# Side-chain changes in a nanobody designed against a Sulfitobacter lipocalin-like domain protein

Target, the lipocalin-like domain protein: MRRLRVLAIAGVMALGACAAERAGYPTGTLPLRNPTAPLGGTARFDPGRFAGDWVTRACMGPCVPSVSFTQSLTGAVSETDARGSRAYLPGAPGVLRSTAGDAVLVVMWVDEGFRTAAVGLADGSRAAIIDRSPTGGADRIAAAREILDFNGWDVSQLRGVAP

Starting binder, a nanobody (VHH): EVQLVESGGGLVQAGGSLRLSCAASGFTFSDSFFGWYRQAPGKQRVVVASITDEGRTKYPDSVKGRFTISRDNAKNTVYLQMNSLKPEDTAVYYCAKRDFDGGKIFLHWGQGTQVTVSS

Computed backbone of the complex, before any changes:
């Protein structure tokens, strides 16, 4: 029996000011994330427990339908999806730095059962809610959405992924 | 049953400090998200602090830097430390457990504690 994590309904005024004026051109895209907001990995992160297959339940930016993680004998973490593989070395809990130096994957949250997670790239270019199953867990999905909001992501840009 | 009991309110002079406590029972505390809200006379109840299960916090600009929400999982208690209090902070303060049930957000409220800040 798991109680839902609560989504705070933030005051209306916090969200609408993301657009930026550049060189006189109108801005047609909103950033996915407020870059001045704190972003951090979960202290709960455990690469062995995080390993295995995940289905994307919601995403912003580039989106893949599923992802798997494995941990190598040397401790590196490999992320594999439809576009290929990327290797990471863990640093601070939940902060995975690619060995190629081109990405920092932040596992912002995972539920205590390691069934649902909120993940995103530190450069603010993509985020996702991933789950062990393509359906169910609505309370965990809602909690993950709140975590994205707490980490500065514009959750109005989050798109659901149908199974 | 979810139970939340606030304490620590009272009368304090401007510039002073108060610490509110919210004792919680009837649910798994360590998995839960919480908030402190306040309602001034004739005004809507508004959030003044939020905290996640892992201790991430958010504050509106009106209290940022003056108010601090914290949690003690061993004592099943949420706190609000209020410093540099102003007369406009006068309100009934409520602790709330933030729930999703079936993917919907709702709040379980405590009974509230009065904070009065005199000039």
């Amino acid at each position: 029996m798991r109680r839902l994590r609560v989504l705070a309904i933030a005051g209306v005024m916090a969200l609408g000011a993301c657009a930026a004026e550049r060189a006189g051109y109108p801005t047609g895209t909103l950033p996915l994330r407020n870059p001045t907001a704190p972003l951090g990995g979960t202290a709960r992160f455990d690469p062995g427990r995080f390993a295995g297959d995940w289905v994307t339940r919601a995403c912003m930016g580039p989106c893949v339908p599923s992802v798997s993680f494995t941990q190598s004998l040397t401790g590196a973490v490999s992320e594999t999806d439809a576009r290929g593989s990327r290797a990471y070395l863990p640093g601070a809990p939940g902060v995975l730095r690619s060995t190629a130096g081109d990405a920092v994957l932040v596992v912002m949250w995972v539920d205590e059962g390691f069934r649902t997670a909120a993940v995103g790239l530190a450069d603010g270019s993509r985020a996702a809610i991933i789950d062990r199953s393509p359906t169910g867990g609505a309370d965990r999905i809602a909690a993950a959405r709140e975590i994205l909001d707490f980490n500065g992501w514009d959750v109005s840009q989050l798109r659901g992924v149908a199974p | 049953e979810v139970q939340l009991v606030e304490s620590g309110g009272g009368l304090v002079q401007a510039g002073g400090s108060l610490r509110l406590s919210c004792a919680a029972s009837g649910f798994t505390f360590s998995d839960s998200f919480f908030g402190w809200y306040r309602q001034a006379p004739g005004k809507q109840r508004v959030v003044v602090a939020s905290i996640t299960d892992e201790g991430r916090t958010k504050y509106p600009d009106s209290v940022k830097g003056r108010f601090t929400i914290s949690r003690d999982n061993a004592k099943n208690t949420v706190y609000l430390q209020m410093n540099s209090l102003k007369p406009e902070d006068t309100a009934v303060y409520y602790c709330a457990k933030r729930d999703f049930d079936g993917g919907k957000i709702f709040l379980h409220w405590g009974q509230g504690t009065q904070v009065t800040v005199s000039s």

The site on the target comprised a helical face (A138, D139, A142, A143, E146, I147, D149, F150, N151), strand residues M108 and W109, and loop residues G40 to R44 and E112. Numbering is sequential along each chain and follows no antibody scheme.

In the starting binder, F33 of CDR1, S50, T52 and K58 of CDR2, and R98 and F100 of CDR3 met the helical face. D53, E54 and R56 of CDR2 reached the target's G40 to R44 loop. All structures and binding outcomes were computed, not measured. Each mutant was compared with the baseline, the best design up to that point.

## CDR3 and the helical face

With R98I+G103I in the binder, the complex was predicted to be far less stable. R98 had formed a salt bridge with target E146, while G103 had grazed target A138, D139 and A142. The mutant could not be placed reliably on the target. Isoleucine cannot pair with a carboxylate and also restricts a backbone that glycine leaves flexible, so either change could have been responsible.

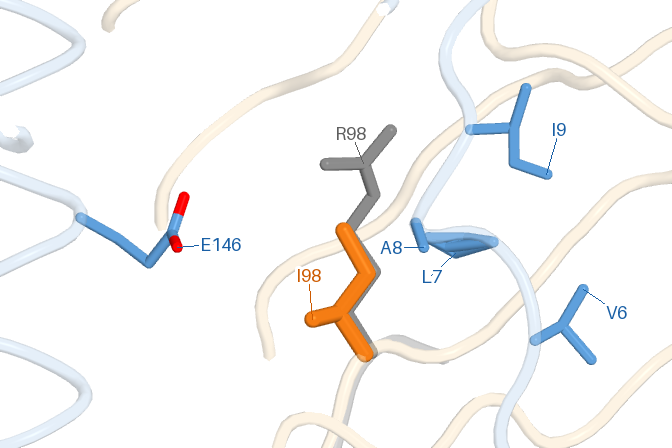
R98I is shown with target E146 and V6 to I9, with the old side chain in gray, the new one in orange and target residues in blue. Each close-up shows one of several predicted models, with close polar atoms joined by dashes; only those that persist from model to model count as bonds in the text.

The modelled grip of the R98K+I105T mutant tightened, and it became the baseline. K98 kept the salt bridge with target E146, and position 105 had no consistent target contact before or after. The contacts therefore did not explain the gain or assign it to either change.

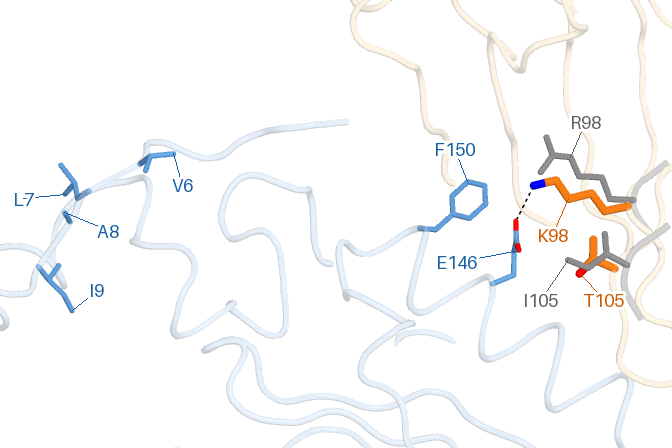
R98K+I105T is shown with target E146, F150 and V6 to I9.

Introduced into this baseline, D101Y+G103E lowered the predicted affinity. D101 had lightly touched target D139, and G103 had lain against the same end of the helix, but neither replacement held a steady contact. A glutamate near target D139 may have been repelled, although such faint contacts offered little explanation.

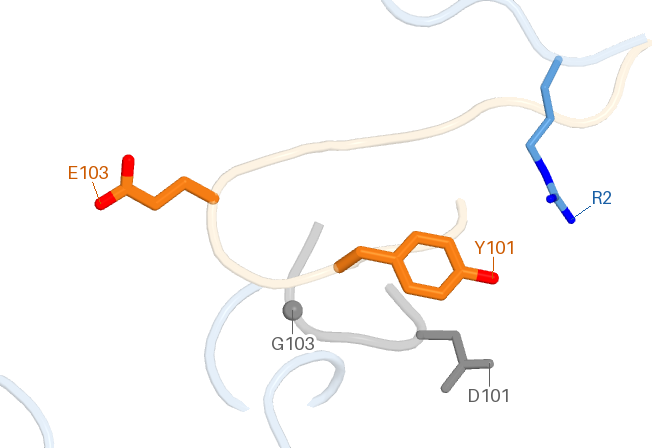
D101Y+G103E is shown with target R2, with the old binder superimposed on the new pose.

Following F100N+G103I, the binder was expected to bind far less tightly. The F100 ring had rested on target D139, A142, A143 and E146, and the mutant had no dependable binding orientation. Alanines leave a shallow nonpolar surface that asparagine would probably cover poorly, though G103I may also have contributed.

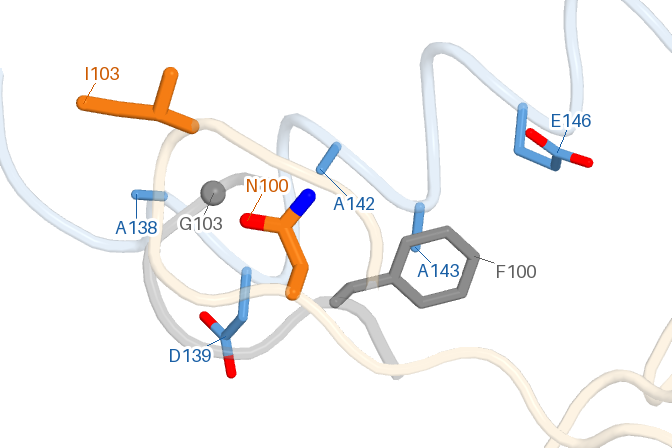
F100N+G103I is overlaid on the earlier pose, beside target A138, D139, A142, A143 and E146.

## CDR2 between the target loop and helix

D53T+F100N was predicted to be highly detrimental to binding. D53 had made a salt bridge with target R44 and a hydrogen bond to target W109, while F100 had covered the helix. The mutant's position was uncertain, plausibly because a charge pair and an aromatic contact were removed together.

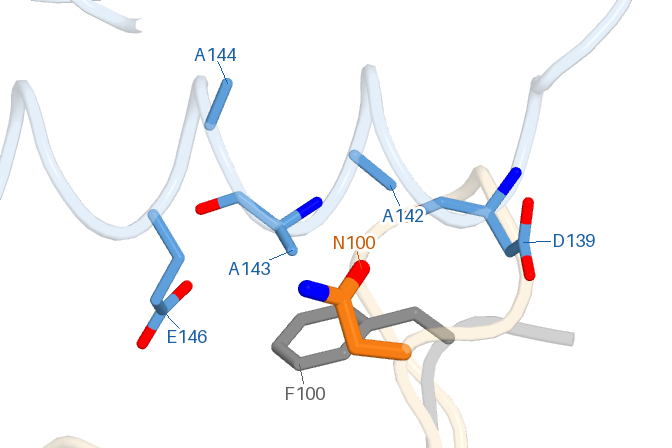
F100N is overlaid on the earlier pose, beside target D139, A142, A143 and E146.

Once the binder acquired E54F+K98R, the computed complex was much less stable. E54 had formed hydrogen bonds to target T42 and the A43 backbone, and a salt bridge with target R44. No reliable arrangement emerged for the mutant. Because both lysine and arginine at 98 had already paired with target E146, the likelier cause was phenylalanine, which can make none of glutamate's polar bonds.

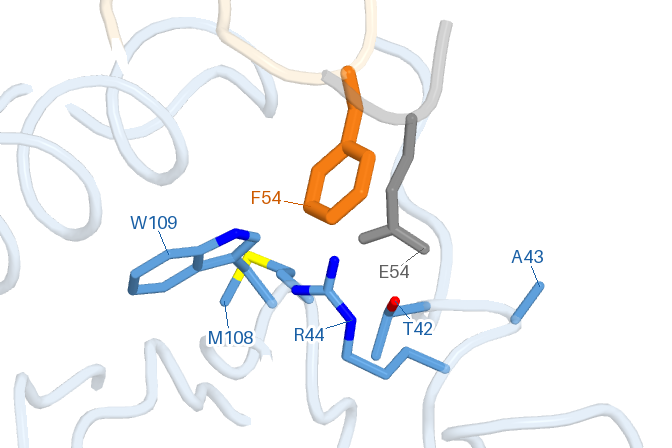
E54F is shown with target T42, A43, R44, M108 and W109.

The predicted grip of the D53S+E54D mutant loosened greatly. Both original carboxylates had paired with target R44, and the mutant's contacts could not be assigned with confidence. Removing one charge while shortening the other side chain may have left that arginine without a well-placed partner.

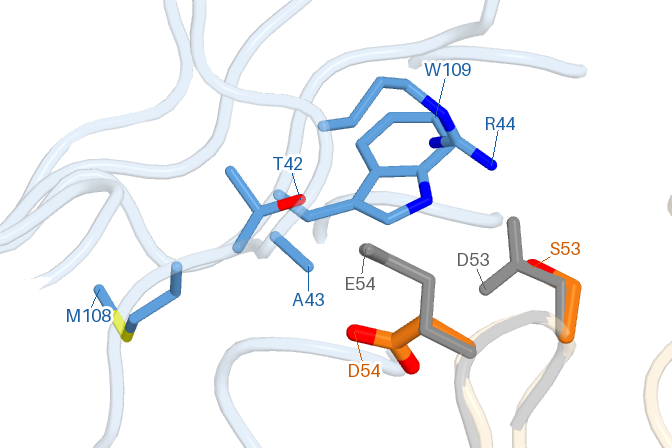
D53S+E54D is overlaid on the earlier pose, beside target T42, A43, R44 and W109.

R56L+G103M gave a severely compromised predicted affinity. R56 had donated a hydrogen bond to target N151, whereas L56 leaned on target F150, and M103 only brushed target I141. Binder F33 gained contact with target A143, but E54 lost its bond to the target A43 backbone. The added packing apparently did not offset the loss of polar bonds or of the glycine.

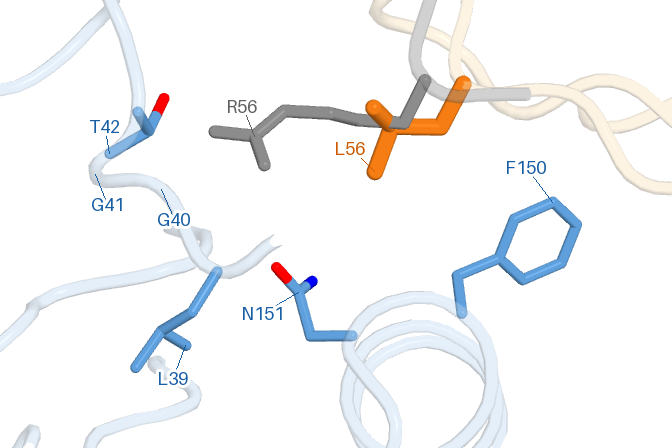
R56L is shown with target L39 to T42, F150 and N151.

After T52I+E54D, the binder was predicted to bind more tightly, and both changes were carried forward. I52 lay against target I147 and F150 as threonine had, and its wholly nonpolar side chain probably suited them better. D54 retained only the hydrogen bond to target T42.

Elsewhere, F33 gained packing on target A143, and K58 lost its salt bridge with target D149. R56 exchanged its bond to target N151 for one to the target M108 backbone and settled against target F150. Neither change was tested alone, but the tolerance of E54D here pointed to D53S as the likelier problem in D53S+E54D.

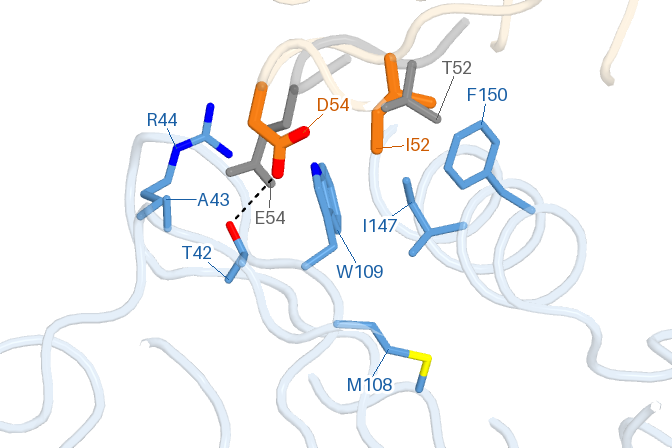
T52I+E54D is shown with target T42, A43, R44, I147 and F150.

## CDR1 and CDR3 at the acidic edges

Applied to the new baseline, D101L+G103D was predicted to harm binding greatly. D101 had sat near the like charge of target D139, to which the G103 backbone donated a hydrogen bond. In the mutant that bond was absent, L101 merely grazed target D139, and D103 skimmed target A142 and R145. Any relief of repulsion was seemingly outweighed by losing the glycine or adding a bulky leucine.

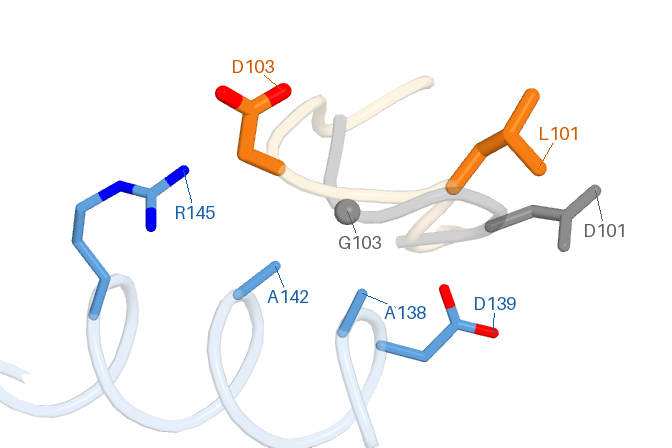
D101L+G103D is shown with target A138, D139, A142 and R145.

With D31S+D101S, the modelled complex was more stable, and this mutant became the baseline. D31 had lacked a steady contact in the preceding baseline, and S31 lightly touched target E112. S101 made no lasting contact, but it removed the negative charge beside target D139. The pair probably helped by easing repulsion from an acidic surface.

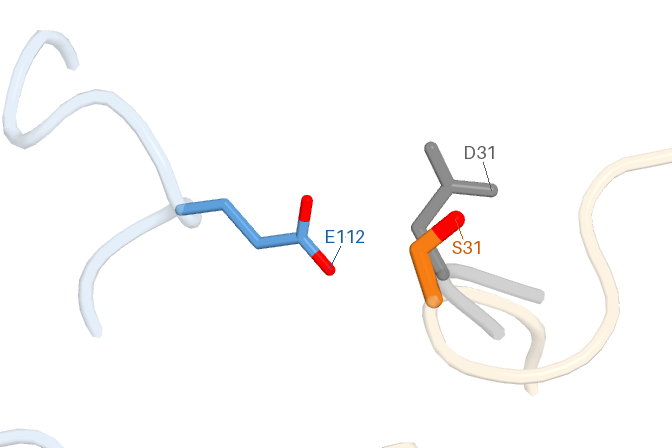
D31S is shown with target E112.

The computed grip of the F100K+G103V mutant loosened sharply. K100 still lay along target D139 and A142 but lacked the ring's contacts with target A143 and E146. V103 made only glancing contact with target R145. Despite the nearby acids, lysine gained no salt bridge and seemed a poor substitute for a flat ring, although its effect was not separated from that of G103V.

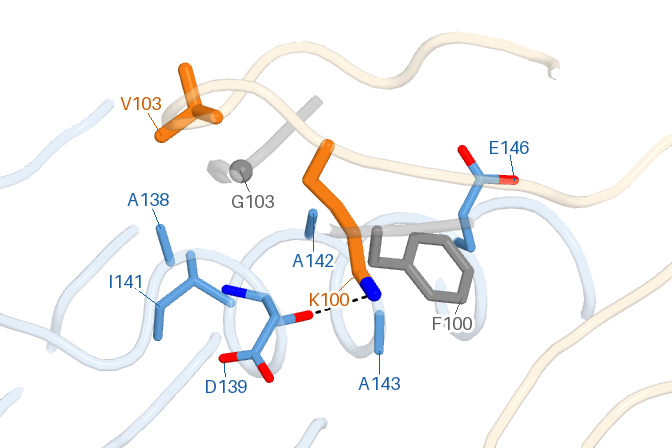
F100K+G103V is shown with target A138, D139, A142, A143 and E146.

## The nonpolar patch and the periphery

Introduced together, I52L+G102K reduced the predicted affinity. L52 still contacted target I147 and F150, and K102, like the glycine, only brushed target A138. However, binder K58 lost a hydrogen bond that it had made to the target D149 backbone. Leucine's different branching may have shifted CDR2, or lysine may have constrained CDR3.

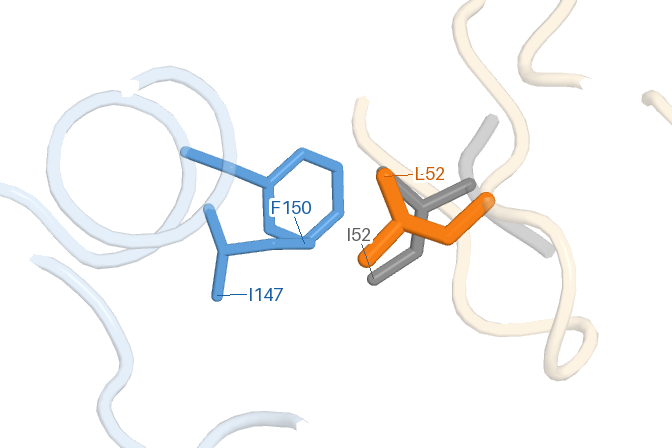
I52L is shown with target I147 and F150.

Following I52D+K98R, the binder was expected to bind much less tightly. D52 remained against target I147 and F150, and R98 kept the packing and salt bridge with target E146. K58 again lost its bond to the target D149 backbone, while S50 gained contact with target F150, and D54 with target T42 and A43. The cost of burying a carboxylate against nonpolar side chains probably exceeded these gains, and the return to arginine may have added to it.

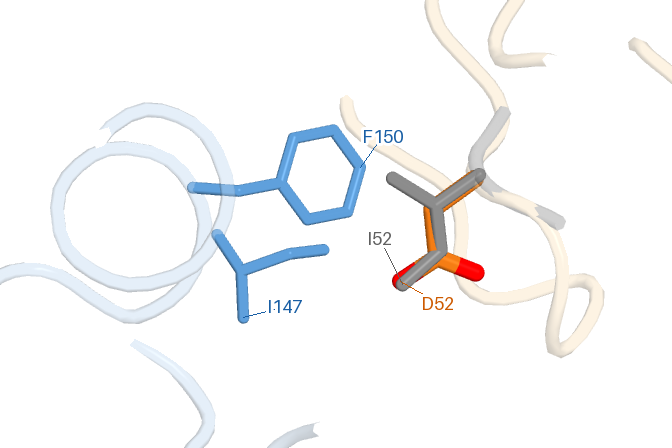
I52D is shown with target I147 and F150.

S31D+L107A was predicted to be roughly neutral for binding, and the baseline was kept. D31 placed a like charge near target E112, which serine had only grazed, and position 107 had no regular target contact in either form. This suggested that D101S had supplied more of the earlier gain than D31S, unless L107A masked a penalty.

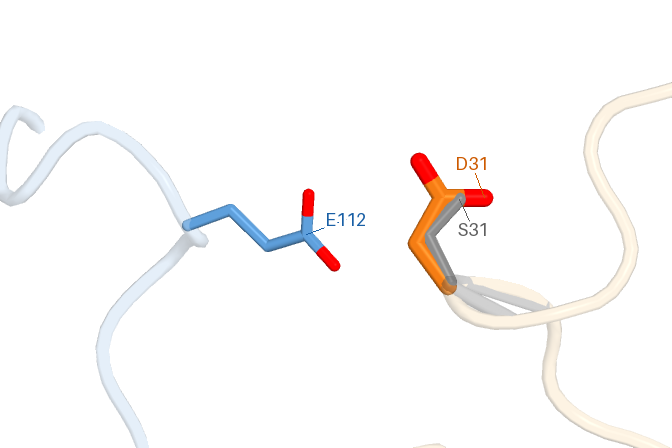
S31D is shown with target E112, with the old binder superimposed on the new pose.

## The whole interface

The best design carried D31S+T52I+E54D+R98K+D101S+I105T. Its interface was modelled with confidence, and its predicted binding was far better than that of the starting binder.

Final sequence: EVQLVESGGGLVQAGGSLRLSCAASGFTFSSSFFGWYRQAPGKQRVVVASIIDDGRTKYPDSVKGRFTISRDNAKNTVYLQMNSLKPEDTAVYYCAKKDFSGGKTFLHWGQGTQVTVSS

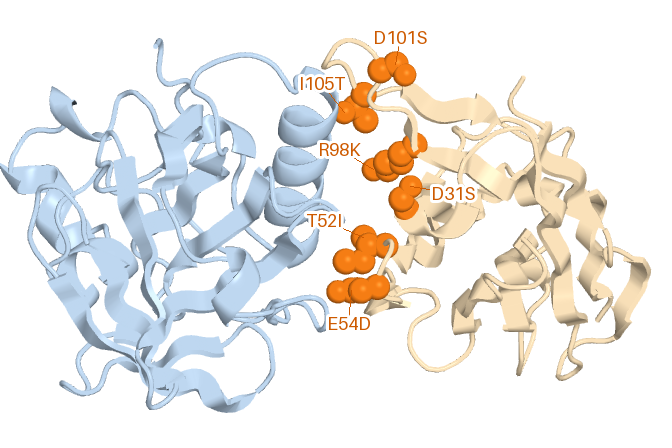
The final complex is shown with the target in pale blue, the binder in pale orange and side chains that differ from the start as orange spheres.

The predictions favored nonpolar cover for the target helix: aromatic rings at binder positions 33 and 100, and isoleucine at 52 against target I147 and F150. Around these they favored polar partners, with D53 meeting target R44 and W109, and K98 meeting target E146. R56 and K58 bonded to the target backbone while resting on target F150. F33 and K58 were never varied, so their roles rested on contacts alone.

At the edges, the models accepted aspartate at binder position 54 and favored a small neutral residue at 101, near target D139. They disfavored mutants that put a charge at 52, placed an aromatic ring at 54, or replaced D53, R56 or F100. Every mutant that replaced G103 also lost predicted affinity, always alongside another change, so glycine remained the safer choice there.